# Refining a nanobody against 5-carboxymethyl-2-hydroxymuconate Delta-isomerase

The target is 5-carboxymethyl-2-hydroxymuconate Delta-isomerase from *Acinetobacter*.

Target sequence: MPHIIVEQSANLKNIDAIDLLTELNHALFASGSVAHIDEIKSRLRIDDDFVIGSGNHHQAYIHVKIHLLSGRTFEQKQKISECVMQRLKQYKFFNADQLELQLCVELIEMDREFYIKTKLNLN

Starting nanobody, numbered sequentially along the chain: QVQLVESGGRLVQTGGSLRLSCAASGDTDSISLEGWFRQAPGKEREFVAAIFLRDDSTYYADSVAGRFTISRDNAKNTVALQMNSLKPEDTAIYYCAAPLGRRNSRASEYWGQGTQVTVSS

Predicted starting complex, target first:
């Protein structure tokens, strides 16, 4: 049951959040990590208060955290991270401010014993 | 709704080549990614290759990288998998798949029925 959490510095303007998150969901699906794309839940968070290094540089970041249930091999996890990073690198970010963008991908395992998911039809 | 139909699977000798095609029909404007998966007897289905239709970016499983090429055909609704230097380990049923980029369908992804590829010694 993957979760994708994207955190970005607020100085990176004009991101189409739904388009970016859809691209990352598809990258995770293309990595072969899930049986169905509906298992993937993604969201974007904007960090209004942020500092990179000393704070005097025109830099920005996008940090993608991929939360997966435990049980995959090292090689499977490495492939997932690489697929998501590859898609993120090719994504077109508009930036008229000449920012240096740091792209970060992190894979985090969730313990199967402490993760519960169910479906509820609300209407 | 979208229908996917694979074609081109057959028996080939080790070292041979084969080209698979995936034809998409129906509401194909909702497709942004097409991929190939395969399932060998007694094994789980595994990823082979994918192409993003927005920019033709491609992804490959390590086991096929350098030997297989995914591409779009000049017919806009087809995606092809060129398989070179085939090995007996490539023997499988090959499936075409497309996850949807829109939320207005009951299905989140579509799969073809598969095409058999057999690589003989």
């Amino acid at each position: 049951m993957p979760h994708i959490i994207v955190e970005q510095s607020a100085n990176l303007k004009n991101i189409d959040a739904i388009d970016l998150l859809t691209e990352l969901n598809h990258a995770l699906f293309a990595s072969g990590s899930v049986a169905h794309i509906d298992e993937i839940k993604s969201r974007l968070r904007i960090d209004d208060d942020f500092v990179i290094g000393s704070g005097n540089h025109h830099q920005a970041y996008i940090h993608v955290k991929i939360h997966l249930l435990s049980g995959r091999t090292f090689e499977q996890k490495q492939k997932i991270s690489e697929c998501v990073m590859q898609r993120l690198k090719q994504y077109k970010f508009f930036n008229a401010d000449q920012l240096e963008l740091q792209l970060c991908v992190e894979l985090i395992e969730m313990d199967r014993e402490f993760y519960i998911k169910t479906k509820l039809n609300l209407n | 709704q979208v229908q996917l139909v694979e074609s081109g699977g057959r028996l080939v000798q080790t070292g041979g080549s084969l080209r698979l095609s995936c034809a998409a029909s129906g509401d194909t404007d909702s497709i942004s990614l097409e991929g190939w998966f395969r399932q060998a007897p007694g094994k789980e289905r595994e990823f082979v290759a994918a192409i993003f239709l927005r920019d033709d970016s491609t992804y490959y499983a390590d086991s096929v990288a350098g030997r297989f090429t995914i591409s779009r055909d000049n017919a806009k609704n087809t995606v092809a998998l060129q398989m070179n230097s085939l090995k007996p380990e490539d023997t499988a049923i090959y499936y075409c798949a497309a996850p949807l980029g829109r939320r207005n369908s009951r299905a989140s992804e579509y799969w073809g029925q598969g095409t058999q590829v057999t690589v003989s010694s």

All structures here are computed, so every effect on binding is a prediction rather than a measurement.

## Trial 1: Ser108→Lys

With Ser108→Lys in the nanobody's CDR3, predicted binding is reduced. Neither the starting design nor this variant can be placed reliably on the target, so contacts cannot explain the difference. Ser108 stays.

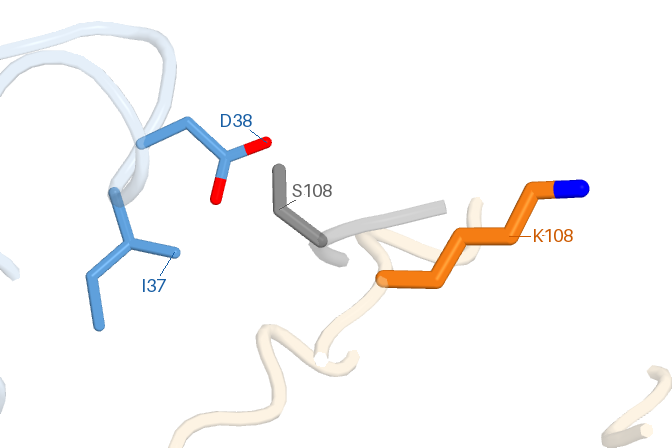
Ser108→Lys near target Ile37 and Asp38, with the old side chain gray, the new one orange and target residues blue. Throughout, dashed lines are the polar contacts of just the one model drawn; the discussion ignores those that don't recur across predictions.

## Trial 2: Leu33→Trp

Leu33→Trp in CDR1 is expected to give a weaker binder than the start. The indole offers more hydrophobic surface, but the binding mode remains uncertain, and the change is dropped.

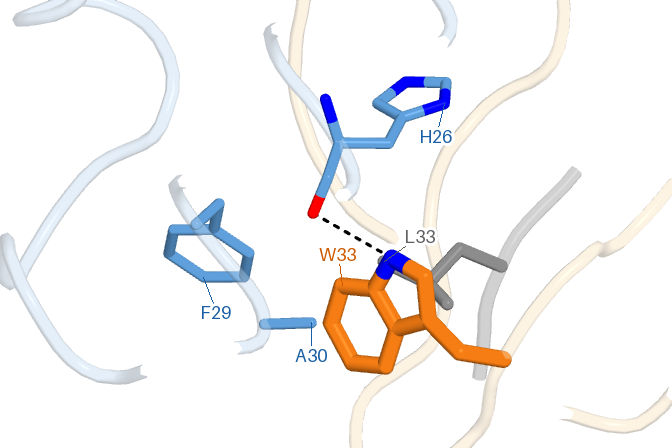
Leu33→Trp with target His26, Phe29 and Ala30.

## Trial 3: Leu33→Arg

Leu33→Arg is predicted to destabilize the complex. Placement is again too uncertain to show what the positive charge does, and the starting sequence remains the best design so far.

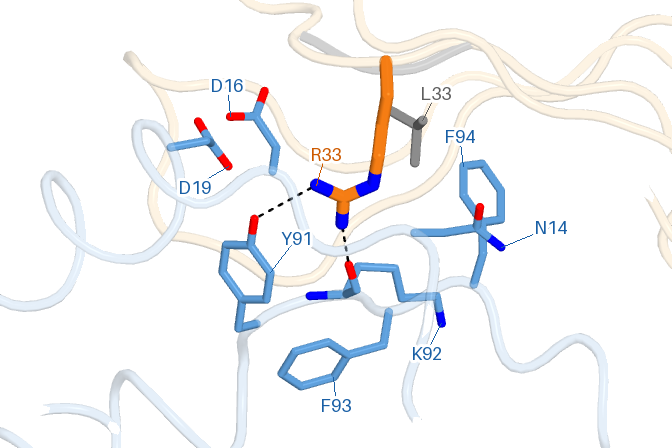
Leu33→Arg, with the old binder laid onto the new pose, near target Asn14, Asp16, Asp19 and Tyr91 through Phe94.

## Trial 4: Ser32→Asn

The modelled interface improves with Ser32→Asn in CDR1. The previously unsettled nanobody now has a defined position, with Asn32 hydrogen-bonded to target Glu23. The amide reaches farther than serine's hydroxyl, which may help it meet this carboxylate. Asn32 is carried forward.

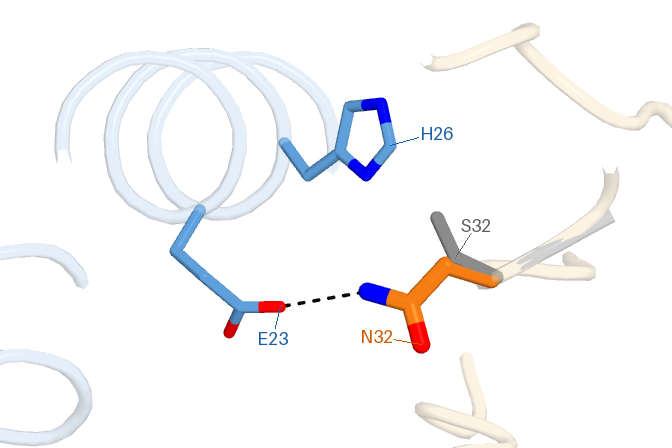
Ser32→Asn with target Glu23 and His26.

## Trial 5: Ser57→Leu

Ser57→Leu in CDR2 is predicted to stabilize the complex. Serine hydrogen-bonds to target Arg87 and Gln90, whereas leucine lies against both and against Gln86. These helical residues have polar tips but aliphatic stems, which plausibly suit leucine.

Binder Phe52 also gains contact with target Glu23, while binder Tyr59 meets target Ala27 and hydrogen-bonds to the backbone of target Cys83. Leu57 is kept.

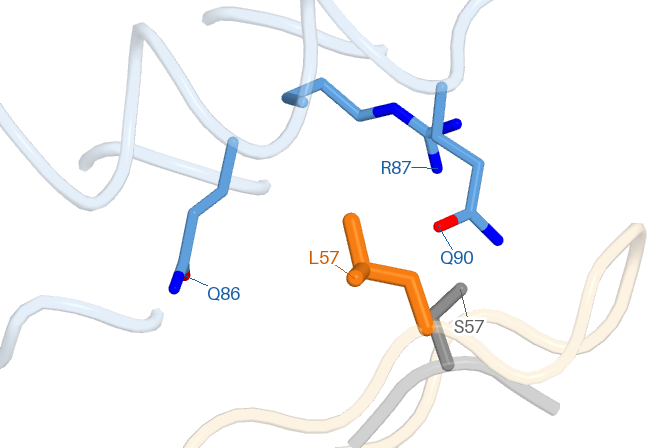
Ser57→Leu with target Gln86, Arg87 and Gln90.

## Trial 6: Leu57→Phe/Leu100→Phe

Together, Leu57→Phe/Leu100→Phe make the modelled interface deteriorate sharply. Phe57 still touches target Gln86 and Gln90 but loses Arg87. In CDR3, Phe100 has no lasting contact, whereas the Leu100 backbone hydrogen-bonds to target His26. Either ring could be responsible, and both leucines stay.

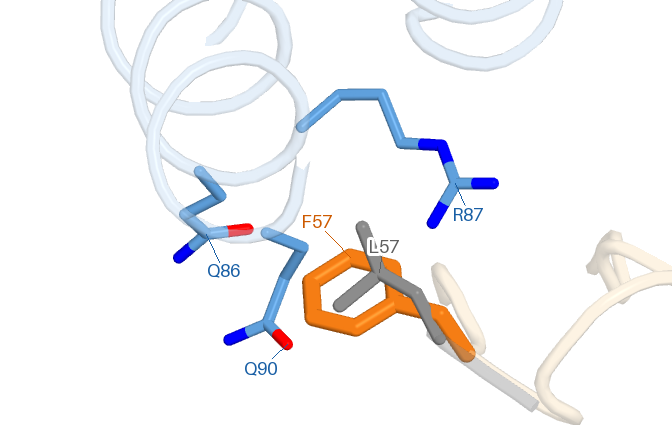
Leu57→Phe with target Gln86, Arg87 and Gln90.

## Trial 7: Leu57→Lys

Predicted binding is greatly reduced by Leu57→Lys. Leucine's fit against target Gln86, Arg87 and Gln90 gives way to an uncertain placement of the whole nanobody. Lost packing and repulsion from Arg87 are both plausible causes. Leu57 is retained.

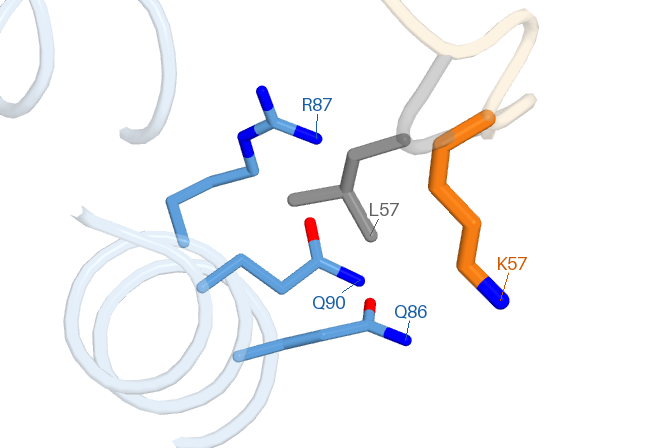
Leu57→Lys with target Gln86, Arg87 and Gln90.

## Trial 8: Phe52→Tyr/Ser108→Ala

The Phe52→Tyr/Ser108→Ala variant is expected to be a much weaker binder. Phe52 in CDR2 nestles among target Glu23, His26, Ala27 and Arg87, while Ser108 only grazes target Ile37 and Asp38. The variant has no dependable binding mode. An added hydroxyl may not fit the site around Phe52, but the changes cannot be separated, and neither is kept.

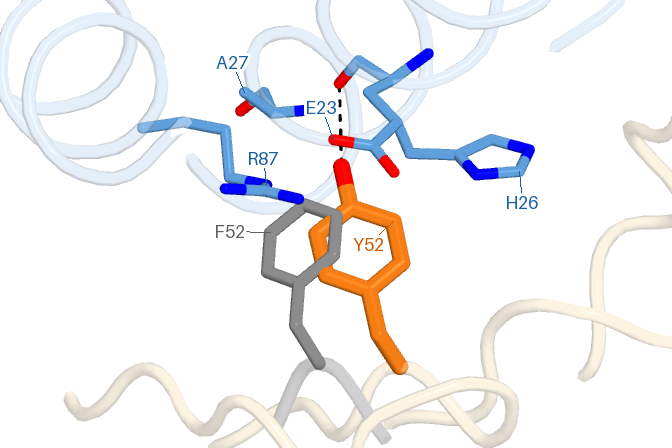
Phe52→Tyr with target Glu23, His26, Ala27 and Arg87.

## Trial 9: Asp55→Trp/Pro99→Tyr

Asp55→Trp/Pro99→Tyr is predicted to destabilize the complex severely. Asp55 in CDR2 forms a salt bridge with target Arg87 and touches target Gln90, to which its backbone hydrogen-bonds. Pro99 in CDR3 rests on target His26, Phe29 and Ile37. After the changes, the nanobody cannot be positioned reliably, perhaps through lost charge pairing, added bulk or both. The pair is discarded.

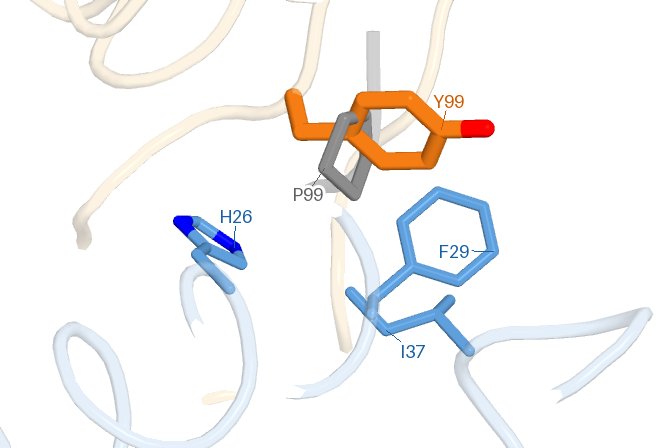
Pro99→Tyr with target His26, Phe29 and Ile37.

## Trial 10: Leu100→Pro/Gly101→Ala

With Leu100→Pro/Gly101→Ala in CDR3, predicted binding is improved. Contacts hardly differ: position 100 keeps its backbone hydrogen bond to target His26, and position 101 still just brushes target Thr22 and His26. Both changes restrict backbone freedom, so a stiffer loop is a possible explanation. Both are carried forward.

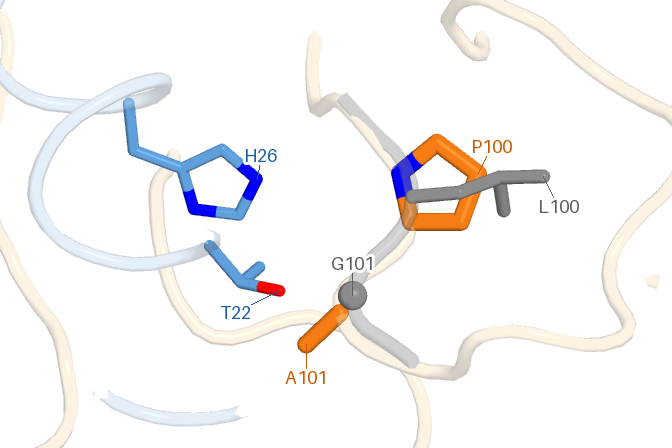
Leu100→Pro/Gly101→Ala with target Thr22 and His26.

## Trial 11: Glu109→Tyr

The modelled interface deteriorates badly with Glu109→Tyr in CDR3. Glutamate lies along target Phe29, His36 and Ile37, hydrogen-bonding to His36 and the Ile37 backbone. With tyrosine, no convincing binding mode remains, suggesting that a phenol cannot reproduce the carboxylate's hydrogen-bond geometry. Glu109 stays.

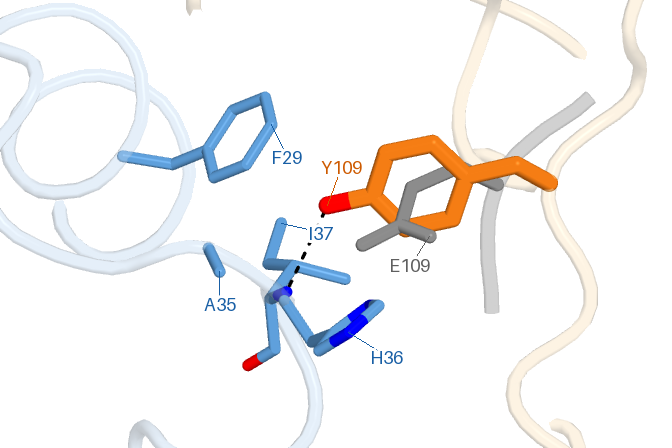
Glu109→Tyr with target Phe29, Ala35, His36 and Ile37.

## Trial 12: Ser105→Ala/Glu109→Gly

Ser105→Ala/Glu109→Gly, both in CDR3, is expected to give a far weaker binder. Position 105 makes no persistent contact before or after, while Gly109 loses all of glutamate's interactions. Binder Pro99 also leaves target Phe29, and hydrogen bonds disappear between binder Pro100 and target His26 and between binder Ser108 and target Asp38. Glu109 probably anchors the loop, although the alanine may contribute. Neither change is kept.

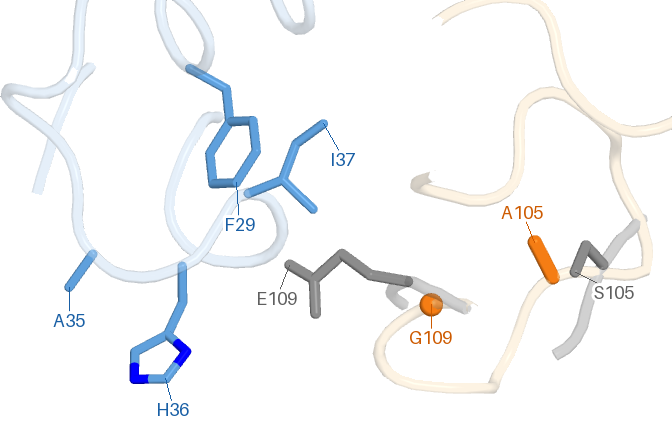
Ser105→Ala/Glu109→Gly with target Phe29, Ala35, His36 and Ile37.

## Trial 13: Leu57→Val/Glu109→Arg

Predicted binding is drastically reduced with Leu57→Val/Glu109→Arg. The nanobody's placement becomes uncertain. Valine may be too short to cover target Gln86, Arg87 and Gln90, and arginine donates hydrogen bonds where glutamate accepts them, beside target His36 and Ile37. Either could account for the loss, and both are dropped.

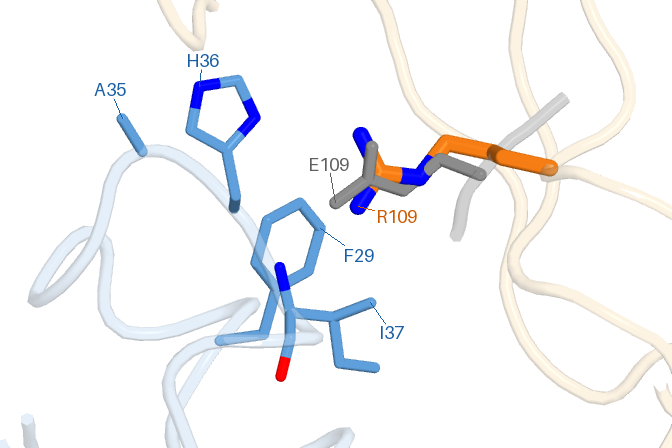
Glu109→Arg with target Phe29, Ala35, His36 and Ile37.

## Trial 14: Leu57→Glu/Ala101→Gly

Leu57→Glu/Ala101→Gly is predicted to destabilize the complex greatly. Glu57 touches target Gln86 and Gln90, hydrogen-bonds to Gln86 and forms a salt bridge with Arg87. Gly101 loses alanine's light contacts, while binder Arg102 gains salt bridges to target Asp16 and Asp19.

However, binder Phe52 leaves target Ala27, binder Arg54 no longer lies against target Glu23, and binder Asp55 loses its backbone hydrogen bond to target Gln90. The new charge pairs apparently fail to compensate for poorer CDR2 seating or a looser CDR3. Leu57 and Ala101 remain.

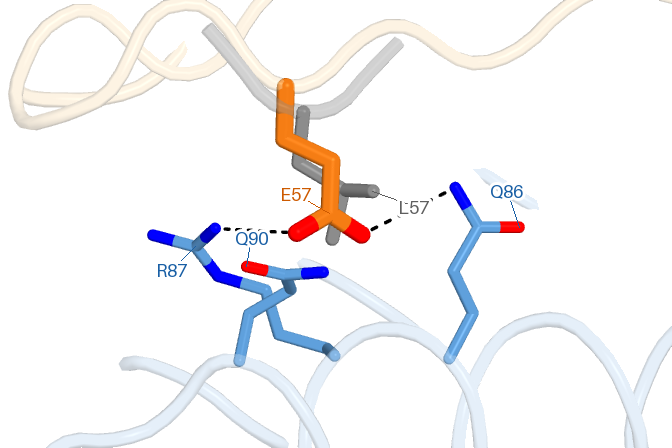
Leu57→Glu with target Gln86, Arg87 and Gln90.

## Trial 15: Thr58→Ala/Pro99→Phe

With Thr58→Ala/Pro99→Phe, the modelled interface improves. Position 58 in CDR2 only skims target Gln86 either way. Phe99 keeps proline's contacts with target Phe29 and Ile37, a hydrophobic pair suited to an aromatic ring, but gives up target His26. Binder Asn32 now lies against that histidine and hydrogen-bonds to it.

The gain comes although binder Asp55 loses target Gln90 and binder Pro100 loses its hydrogen bond to His26. Neither change can be credited alone, and both are carried forward.

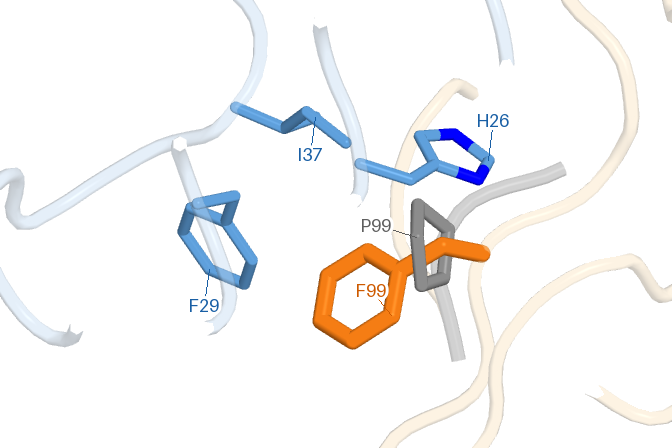
Pro99→Phe with target His26, Phe29 and Ile37.

## Trial 16: Ala107→Arg

Ala107→Arg in CDR3 leaves predicted binding essentially unchanged. Neither side chain engages the target consistently, so the added charge seems to find no partner. The best design so far keeps Ala107.

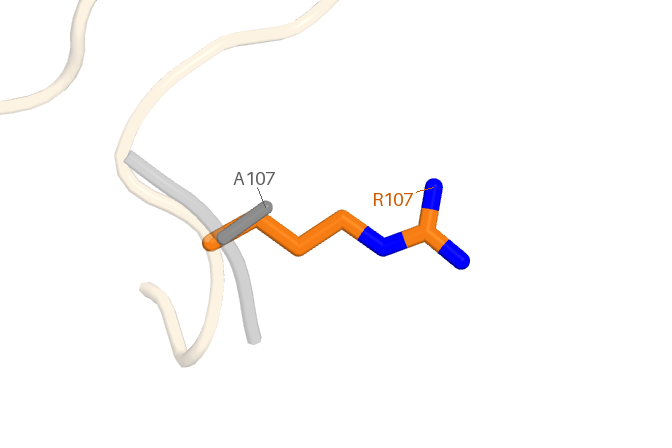
Ala107→Arg, with no target residue close enough to draw.

## Trial 17: Ala50→Leu/Phe99→Trp

The Ala50→Leu/Phe99→Trp variant is expected to be a weaker binder. In CDR2, Leu50 presses against target Phe29 and Ala30, where alanine only grazes Ala30. Trp99 retains the contacts with target Phe29 and Ile37.

Elsewhere, binder Phe47 leaves target Gly32, binder Tyr59 loses its hydrogen bond to the target Arg87 backbone, and binder Ser108 loses its bond to target Asp38. The combined bulk around Phe29 may push neighbouring surfaces apart. Neither change is adopted.

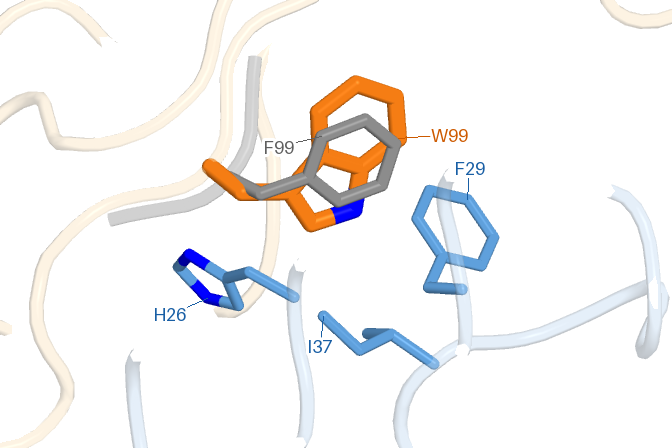
Phe99→Trp with target His26, Phe29 and Ile37.

## Trial 18: Arg102→Ser/Arg103→Ser

After Arg102→Ser/Arg103→Ser in CDR3, predicted binding is about the same. The arginines make only glancing contact with target Thr22 and Ile18, respectively, and the serines make no lasting contact. Binder Tyr59 also loses target Ala27. These charges appear to contribute little, and the best design so far stands.

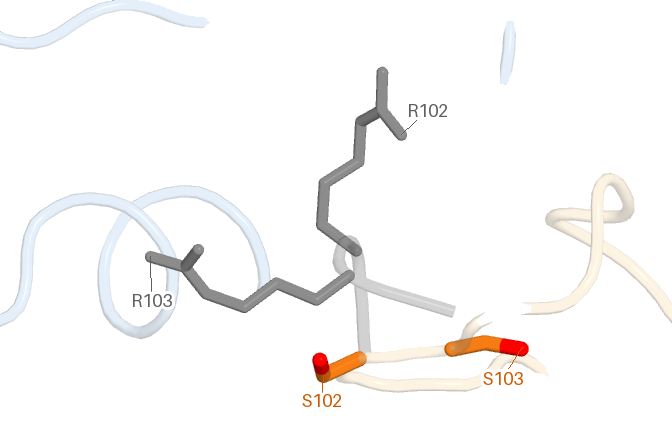
Arg102→Ser/Arg103→Ser, with the old binder laid onto the new pose and no target residue close enough to draw.

## The final design

The overall best, from trial 15, carries Ser32→Asn/Ser57→Leu/Thr58→Ala/Pro99→Phe/Leu100→Pro/Gly101→Ala. It has a confidently modelled interface and is expected to be a much stronger binder than the start.

Final sequence: QVQLVESGGRLVQTGGSLRLSCAASGDTDSINLEGWFRQAPGKEREFVAAIFLRDDLAYYADSVAGRFTISRDNAKNTVALQMNSLKPEDTAIYYCAAFPARRNSRASEYWGQGTQVTVSS

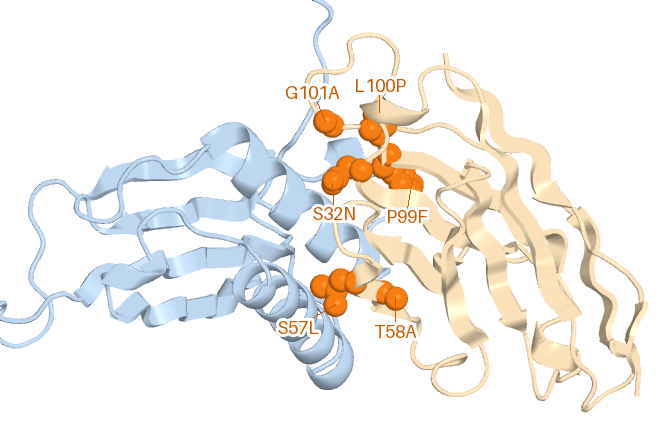
The final complex, with the target pale blue, the binder pale orange and side chains that differ from the start as orange spheres.

## What this target wants from a binder

Along the target helix bearing Glu23 and His26, the predictions favor an amide at binder position 32 that hydrogen-bonds to both. Binder Leu33 rests on His26, Phe52 spans this helix and target Arg87, and Arg54 pairs with target Asp19 and Glu23.

On the helix bearing Arg87, they favor leucine at binder position 57. Beside it, binder Asp55 pairs with Arg87, and Tyr59 hydrogen-bonds to the target backbone.

Around target Phe29 and Ile37, they favor phenylalanine at binder position 99, followed by the less flexible Pro100 and Ala101, although these arrived in paired changes. Binder Glu109 supplies a carboxylate for target His36 and the Ile37 backbone, and Ser108 a hydroxyl for target Asp38.

The binder's framework also participates, though it is never varied. Its Phe37 meets target Phe29, Phe47 covers target Ala30 and Gly32, and Asp62 and the Tyr60 backbone engage target Lys79.

The predictions argue against replacing binder Glu109, putting a charge at position 57, or enlarging positions 50 and 99 together. They also give no reason to add positive charge at position 107, where it finds no target partner.